Target: 7-carboxy-7-deazaguanine synthase (QueE) from Hyperthermus butylicus.

Target sequence: MSRSARRKTSALNTVLRVVEVFASIQGEGPFTGTYSVFVRLAGCNLRCPFCDTRYAWSLEAGKPLGVEELVEEIARYEPSLVVITGGEPLLQRHPLNSLVEGLESLGLRVQLETNGILPAPARDEQLWRVYHVVSPKDVPVRVPGAKLHPSWVDYARATGRAWFKFLVANEQHVREVAEYVAKLGIPRSRVYIMPLTPEKLDMKELLELHSRIASLAVKWRLNFSPRLHLLVQLP

Starting minibinder: GSLEELFEEFLEITYEMLLHIYKAMEAAKRGDEETAKKHIEEALKLSEKLLEIARKAGSPELEKLARHLHETIKEMKEAFEKGDFERAIELMWEIIETVFEIIDIIES

This is the structural model for those sequences.
């Protein structure tokens, strides 16, 4: 292969469509409070009515970035955690595995956020070794086309590197989550309930919703996830 | 159009096809055979279009993958119609892996 053709082929194998890269605090799930760099990938296989990041739904929303260039940009922030999110990051699975390889070679800790529709990592993927927060959208919020792939439960059991996070608004939703995870065999220690924040809430309303859902988490013996970045007004 | 335009169209159709595959599985699980069959038929039509685009792009590697994808979706349709859900799931996994190979070739 000519040098030019080899470089073009490499770019096709090592390019991600990226909406934004920024530093902030991980506000949700088991790593809440961690200084993080967020990498938001373009494209989503859902159109959730409550989505906070609708601007990431289209692949056209992302700019093509080389994986090596992206690794260098992320490293300059000196993050404690790299959060890969989107849209749905697993739509770009192959170059995502290359990104993970690059980040791990620098000793950076990686967490993926996914809606769980696409399958969990295989043992020979770089993604096998990173942390995953899986947010199913079929219960209780019932987004059309959202179905948790069963491999995520197997992956969580085999590796201990996946947690399941559910948006809830009230106790009926929490009951539905409890029934859902029991049916799937997901242990409570791996389950987070998180406030489903409707459109505009003021700070008082946001705190009241957090308090209510946290109380329900205690009552139902589930983990509670805040939306900490909203409470402290970070991106 | 241009080779870049062909690759972009290929990716867009690939993602649309994948969404139909997921919607067919969801409909099947709730017992909605009519909706499942409709989505499988749409996925099959899109896979034929992928093969046409691969040929226009002059990419033997994409053509091989697009042909494999089309054949696998046909097998999935047949397994689904027979009620062989275990086989259909196996073929769904193969479809997904083929889609990711295609994405790897084009986007990486």
């Amino acid at each position: 292969m000519s040098r030019s053709a080899r470089r073009k082929t490499s770019a096709l194998n090592t390019v991600l469509r990226v909406v934004e890269v920024f530093a902030s605090i991980q506000g949700e799930g088991p790593f809440t409070g961690t200084y993080s760099v967020f990498v938001r990938l373009a494209g989503c296989n859902l159109r959730c009515p409550f989505c906070d990041t609708r601007y990431a739904w289209s692949l056209e929303a992302g700019k093509p970035l080389g994986v090596e260039e992206l690794v260098e940009e992320i490293a300059r922030y000196e993050p404690s955690l790299v959060v890969i999110t989107g849209g749905e990051p697993l739509l770009q699975r192959h170059p995502l595995n290359s990104l993970v390889e690059g980040l791990e070679s620098l000793g950076l800790r990686v967490q993926l956020e996914t809606n769980g529709i696409l399958p969990a990592p295989a043992r020979d993927e770089q993604l096998w070794r990173v942390y995953h927060v899986v947010s199913p959208k079929d219960v209780p919020v019932r987004v059309p086309g959202a179905k948790l792939h069963p491999s995520w439960v197997d992956y969580a059991r085999a590796t201990g590197r996946a947690w399941f996070k559910f948006l809830v608004a009230n106790e009926q939703h929490v009951r539905e989550v409890a029934e859902y995870v029991a049916k799937l065999g997901i242990p409570r220690s791996r389950v987070y309930i998180m406030p489903l924040t409707p459109e505009k809430l003021d700070m008082k309303e946001l705190l009241e919703l957090h308090s209510r859902i946290a109380s329900l988490a205690v009552k139902w013996r589930l983990n509670f996830s805040p939306r900490l970045h909203l409470l402290v007004q970070l991106p | 159009g241009s080779l870049e335009e062909l690759f972009e169209e290929f990716l867009e159709i690939t993602y649309e096809m994948l969404l139909h595959i997921y919607k067919a599985m969801e409909a099947a699980k709730r017992g909605d055979e009519e909706t499942a069959k409709k989505h499988i038929e749409e996925a099959l039509k899109l896979s034929e279009k992928l093969l046409e685009i691969a040929r226009k792009a002059g990419s033997p590697e994409l053509e091989k993958l697009a042909r494999h994808l089309h054949e696998t979706i046909k097998e999935m349709k047949e397994a689904f119609e027979k009620g062989d859900f275990e086989r259909a799931i196996e073929l769904m996994w193969e479809i997904i892996e083929t889609v990711f190979e295609i994405i790897d070739i084009i986007e990486s």

All structures and outcomes here come from computation, not from measurement.

## Trial 1: E107N

The mutation replaces a glutamate ending binder helix 4, whose contacts are unknown because the starting design cannot be placed reliably. Predicted affinity rises sharply, and this becomes the running best. N107 rests against target R47. A neutral side chain may suit this spot, but the contacts do not explain so large a gain, since glutamate would ordinarily attract arginine.

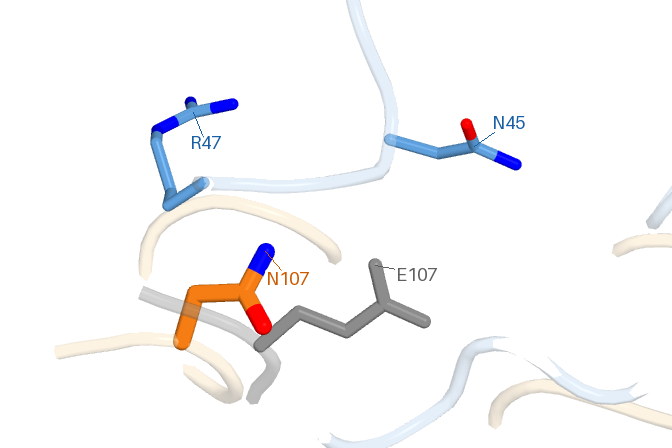
E107N near target N45 and R47 (blue), with the old side chain (gray) overlaid on the pose of the new one (orange). Each close-up shows one of several predicted models, with close polar atoms joined by dashes; the text counts only contacts that most of the models share.

## Trial 2: L19W/N107E

L19, in binder helix 1, touches target R93 and P119, while N107 touches target R47. Computed binding drops steeply, and both mutations are discarded. No reliable pose remains. Tryptophan may be too bulky, but undoing the first mutation could account for the loss by itself.

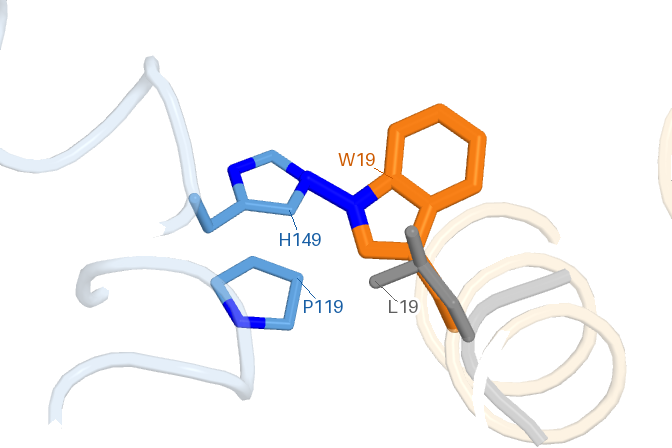
L19W near target P119 and H149, with the old binder overlaid on the new pose.

## Trial 3: L19E/I96L/N107E

The same two positions change along with I96, which only grazes target L59 and L91. The variant comes out behind in the prediction and is dropped. L96 and Y22 settle against target L91, but E19 loses target R93, E107 makes only glancing contacts, and E8 loses its salt bridge to target K147. These losses may outweigh the added packing.

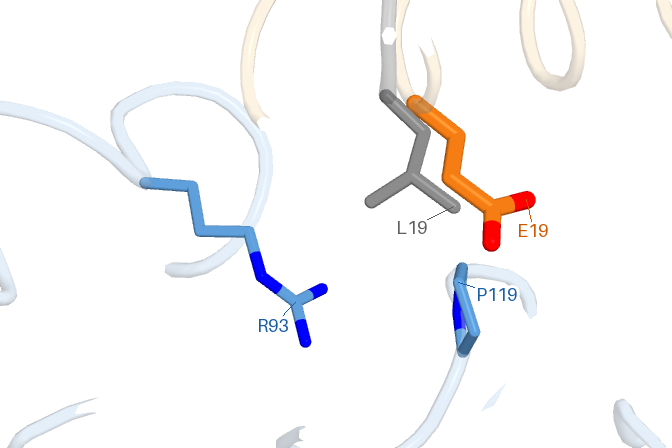
L19E beside target R93 and P119.

## Trial 4: L19E/F100W/N107E

The two glutamate substitutions now accompany a change at F100, whose ring lies against target G43, C44, L59 and L91. By the model, this design is far less likely to bind, so the running best stands. The binder has no dependable placement. Trial 3 keeps a pose with the same glutamates, suggesting that tryptophan crowds this patch, although that variant also carries I96L.

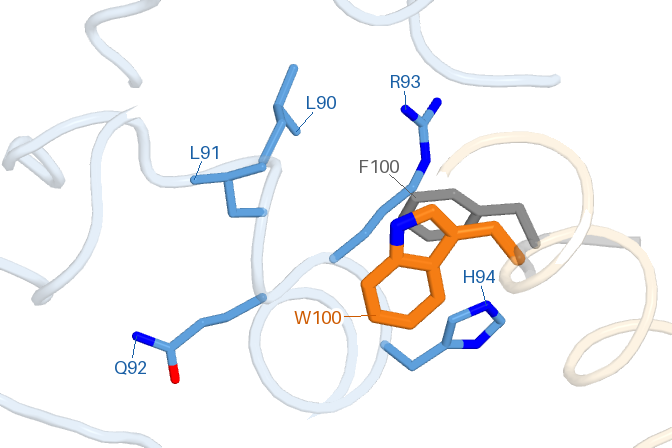
F100W near target L90 through H94, with the old binder overlaid on the new pose.

## Trial 5: L19E/I89Y/N107E

The glutamate pair is combined with a mutation at I89, which touches target N13. Predicted affinity holds about level, and nothing is kept. Y89 reaches target T14 and H94 and hydrogen-bonds to the target's V15 backbone, while E8 and E12 lose their salt bridges to target K147. The tyrosine may compensate for those losses.

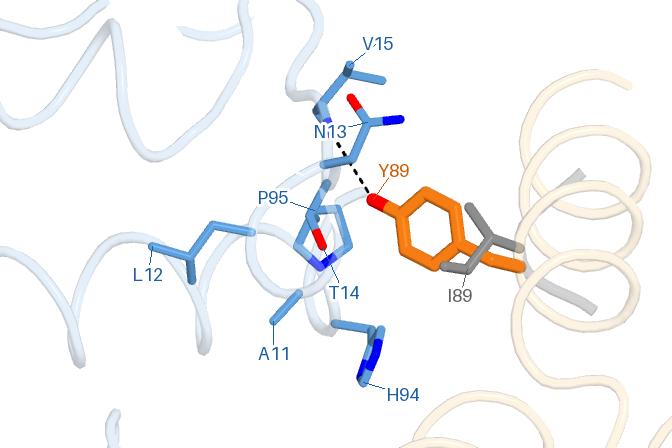
I89Y among target N13, T14, V15 and H94.

## Trial 6: E26L/N107Y

E26 hydrogen-bonds to target H94, and N107 leans on target R47. The pair is predicted to be harmless but is not adopted. L26 touches target D124, and Y107 keeps target R47 while hydrogen-bonding to the target's P144 backbone. Losing the salt bridge from binder E97 to target R17 may cancel these gains.

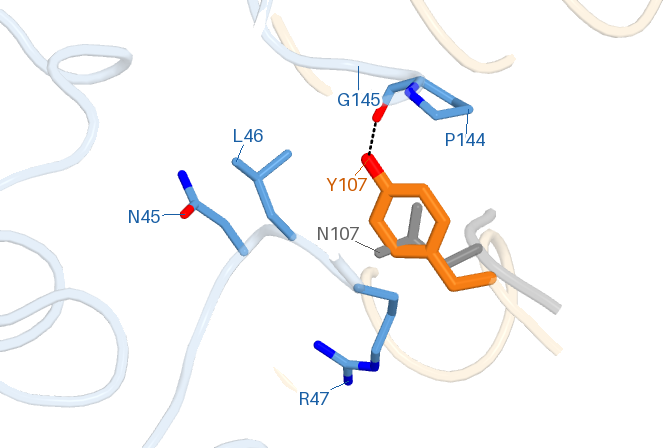
N107Y near target R47, P144 and G145.

## Trial 7: K23R/F100L

K23 has no steady partner, whereas F100 covers target G43, C44, L59 and L91. Computed binding goes up, and both mutations enter the running best. R23 forms a salt bridge with target D124, and L100 retains only target L59. Binder K29 and W93 gain contacts with target H94 and P95, respectively. Arginine's broad charged tip suits a carboxylate and plausibly helps, but neither mutation is tested alone.

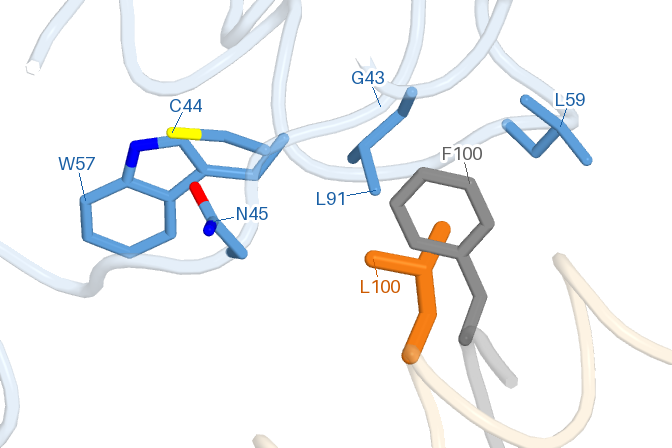
F100L beside target G43, C44, L59 and L91.

## Trial 8: L19Y/E101R

L19 now touches only target P119, and E101 has no lasting contact. Predicted affinity is essentially unchanged, so the running best stays. Y19 spans target R93 and P119, while R101 remains unengaged. Binder E33 gains salt bridges to target R6 and K8, and W93 leaves target P95. The contacts do not show why the additions bring no benefit.

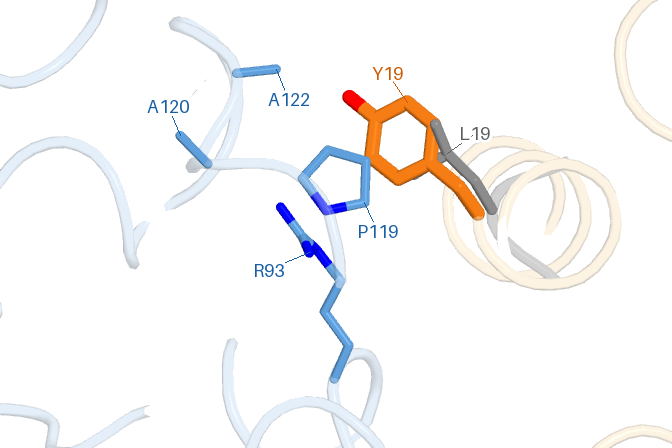
L19Y near target R93, P119, A120 and A122.

## Trial 9: N107Y

N107, which sits against target R47, is mutated alone. Computed binding hardly moves, and asparagine stays. Y107 contacts target L46, R47 and P144 and hydrogen-bonds to the P144 backbone. However, R23 loses its salt bridge to target D124, so a gain at one edge may be paid for at another.

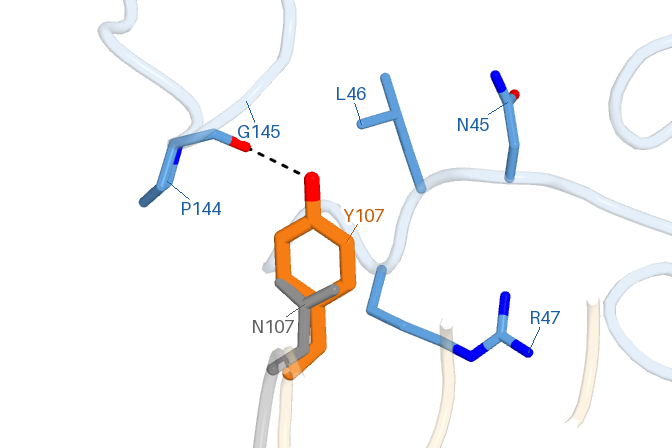
N107Y beside target L46, R47 and P144.

## Trial 10: L19E/R23K/L100F

L19 touches target P119, R23 pairs with target D124, and L100 meets target L59. The variant comes out slightly behind in the prediction and is set aside. E19 forms a salt bridge with target R93 and F100 regains its broad footprint, but K23 finds no partner and K29 loses target H94 and S98. The new charge pair may partly cushion the reversal of trial 7.

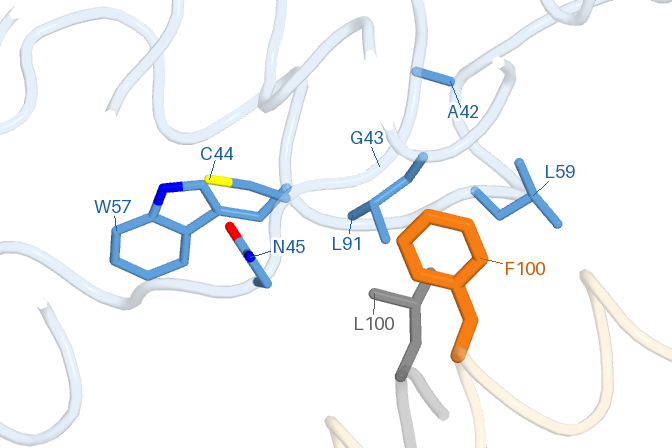
L100F among target G43, C44, L59 and L91.

## Trial 11: E26Q

E26, hydrogen-bonded to target H94, becomes its neutral amide counterpart. The model finds binding about equally likely, and the mutation is not kept. Q26 hydrogen-bonds instead to the side chain and backbone of target D124, apparently an even trade.

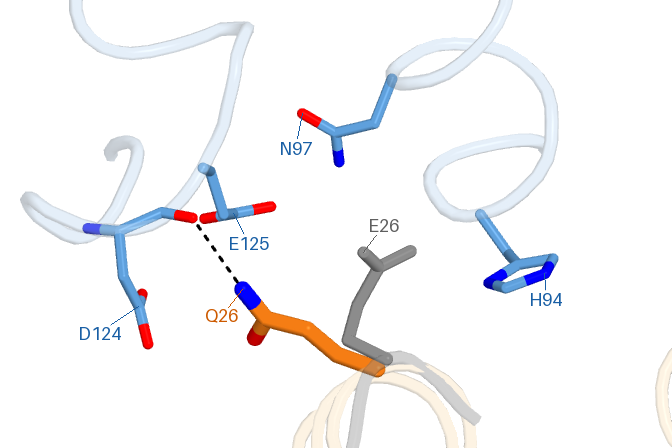
E26Q near target H94, N97, D124 and E125.

## Trial 12: L19Y/E26L

L19 rests on target P119, and E26 hydrogen-bonds to target H94. Predicted affinity rises slightly, and both mutations are carried forward. Y19 adds target R93, while L26 only brushes target H94, D124 and E125. Binder Y15 and R30 gain hydrogen bonds to the backbones of target N45 and D124, respectively. A broader ring and less negative charge near the target's acidic loop may work together, since each mutation appears earlier in another pairing without a gain.

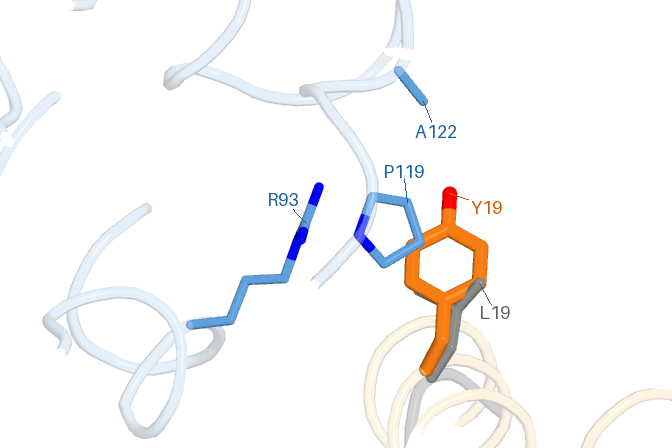
L19Y beside target R93, P119 and A122.

## Trial 13: L100V/D104W

L100 now contacts target C44, and D104 forms a salt bridge with target R47. The pair is predicted to be harmful and is rejected. V100 touches target L59, and W104 lies against target R47 with no charge to offer. Binder Y15, F85 and E86 also lose contacts. The missing salt bridge is a likely cause, though the shorter valine may contribute.

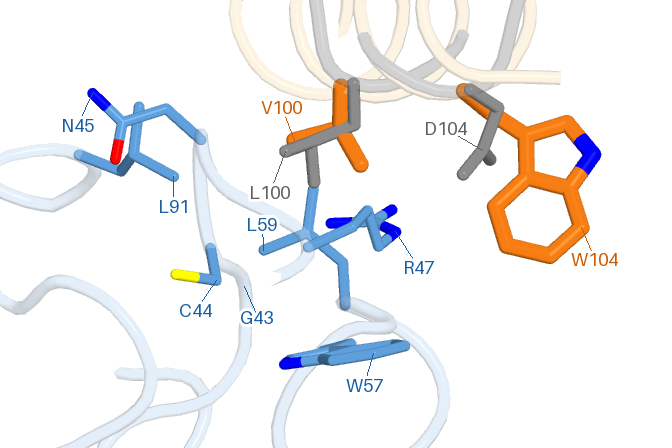
L100V/D104W near target C44, R47 and L59.

## Trial 14: M25H/N107W

M25 lies against target H94, and N107 against target R47. Computed binding stays about the same, and neither mutation is retained. H25 keeps target H94, while W107 shifts to target P144 and G145. Gains elsewhere, including a hydrogen bond from E86 to target T9, may balance contacts lost by binder Y15, Y22 and K29.

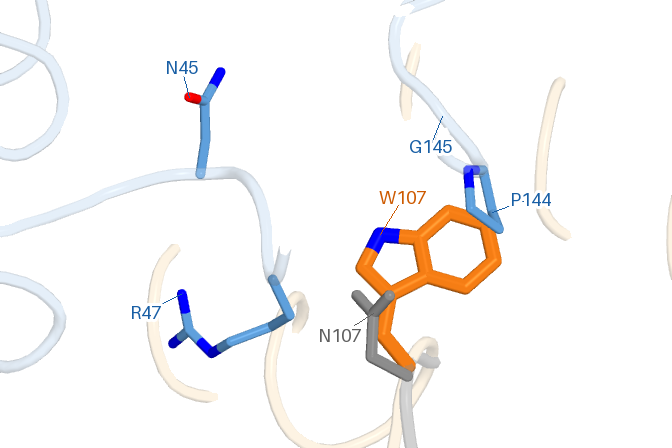
N107W near target R47, P144 and G145.

## Final design

The overall best carries L19Y/K23R/E26L/F100L/E107N. It has a confidently modelled interface and comes out far ahead of the start in the prediction.

Final sequence: GSLEELFEEFLEITYEMLYHIYRAMLAAKRGDEETAKKHIEEALKLSEKLLEIARKAGSPELEKLARHLHETIKEMKEAFEKGDFERAIELMWEIIETVLEIIDIINS

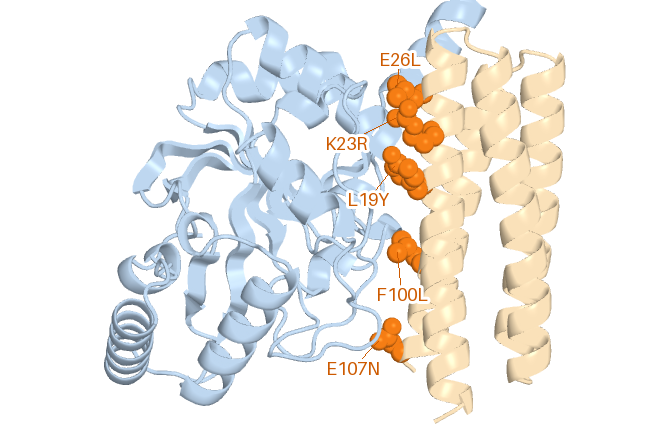
The final complex, with the target pale blue, the binder pale orange and the mutated side chains as orange spheres.

## What the target wants

The predictions favor an interface built on binder helices 1 and 4. Helix 1 supplies tyrosines that combine packing with polar contact: Y15 at target N45, I117 and L118, and Y22 at target L91 and R93. Y19 adds a ring over target R93 and P119. Complementary charges flank them, with E12 facing target K147 and arginines 23 and 30 facing target D124.

On helix 4, hydrophobic F85 and I89 meet target N13, M92 meets target H94, and W93 spans target R17, L59, Q92 and P95. Many of these residues are never varied, so their roles rest on modelled contacts alone.

The trials favor asparagine at binder position 107, where tyrosine does about as well. In combination, they also favor arginine at 23 with leucine at 100, and, slightly, tyrosine at 19 with leucine at 26. Aspartate at 104 appears worth keeping opposite target R47.

The predictions argue against glutamate at 107, although other mutations can offset it. They also discourage tryptophan at 19, 100 or 104, less certainly because each comes with other changes. Extra contacts alone often leave predicted affinity level, so each should be weighed against what the rest of the interface loses.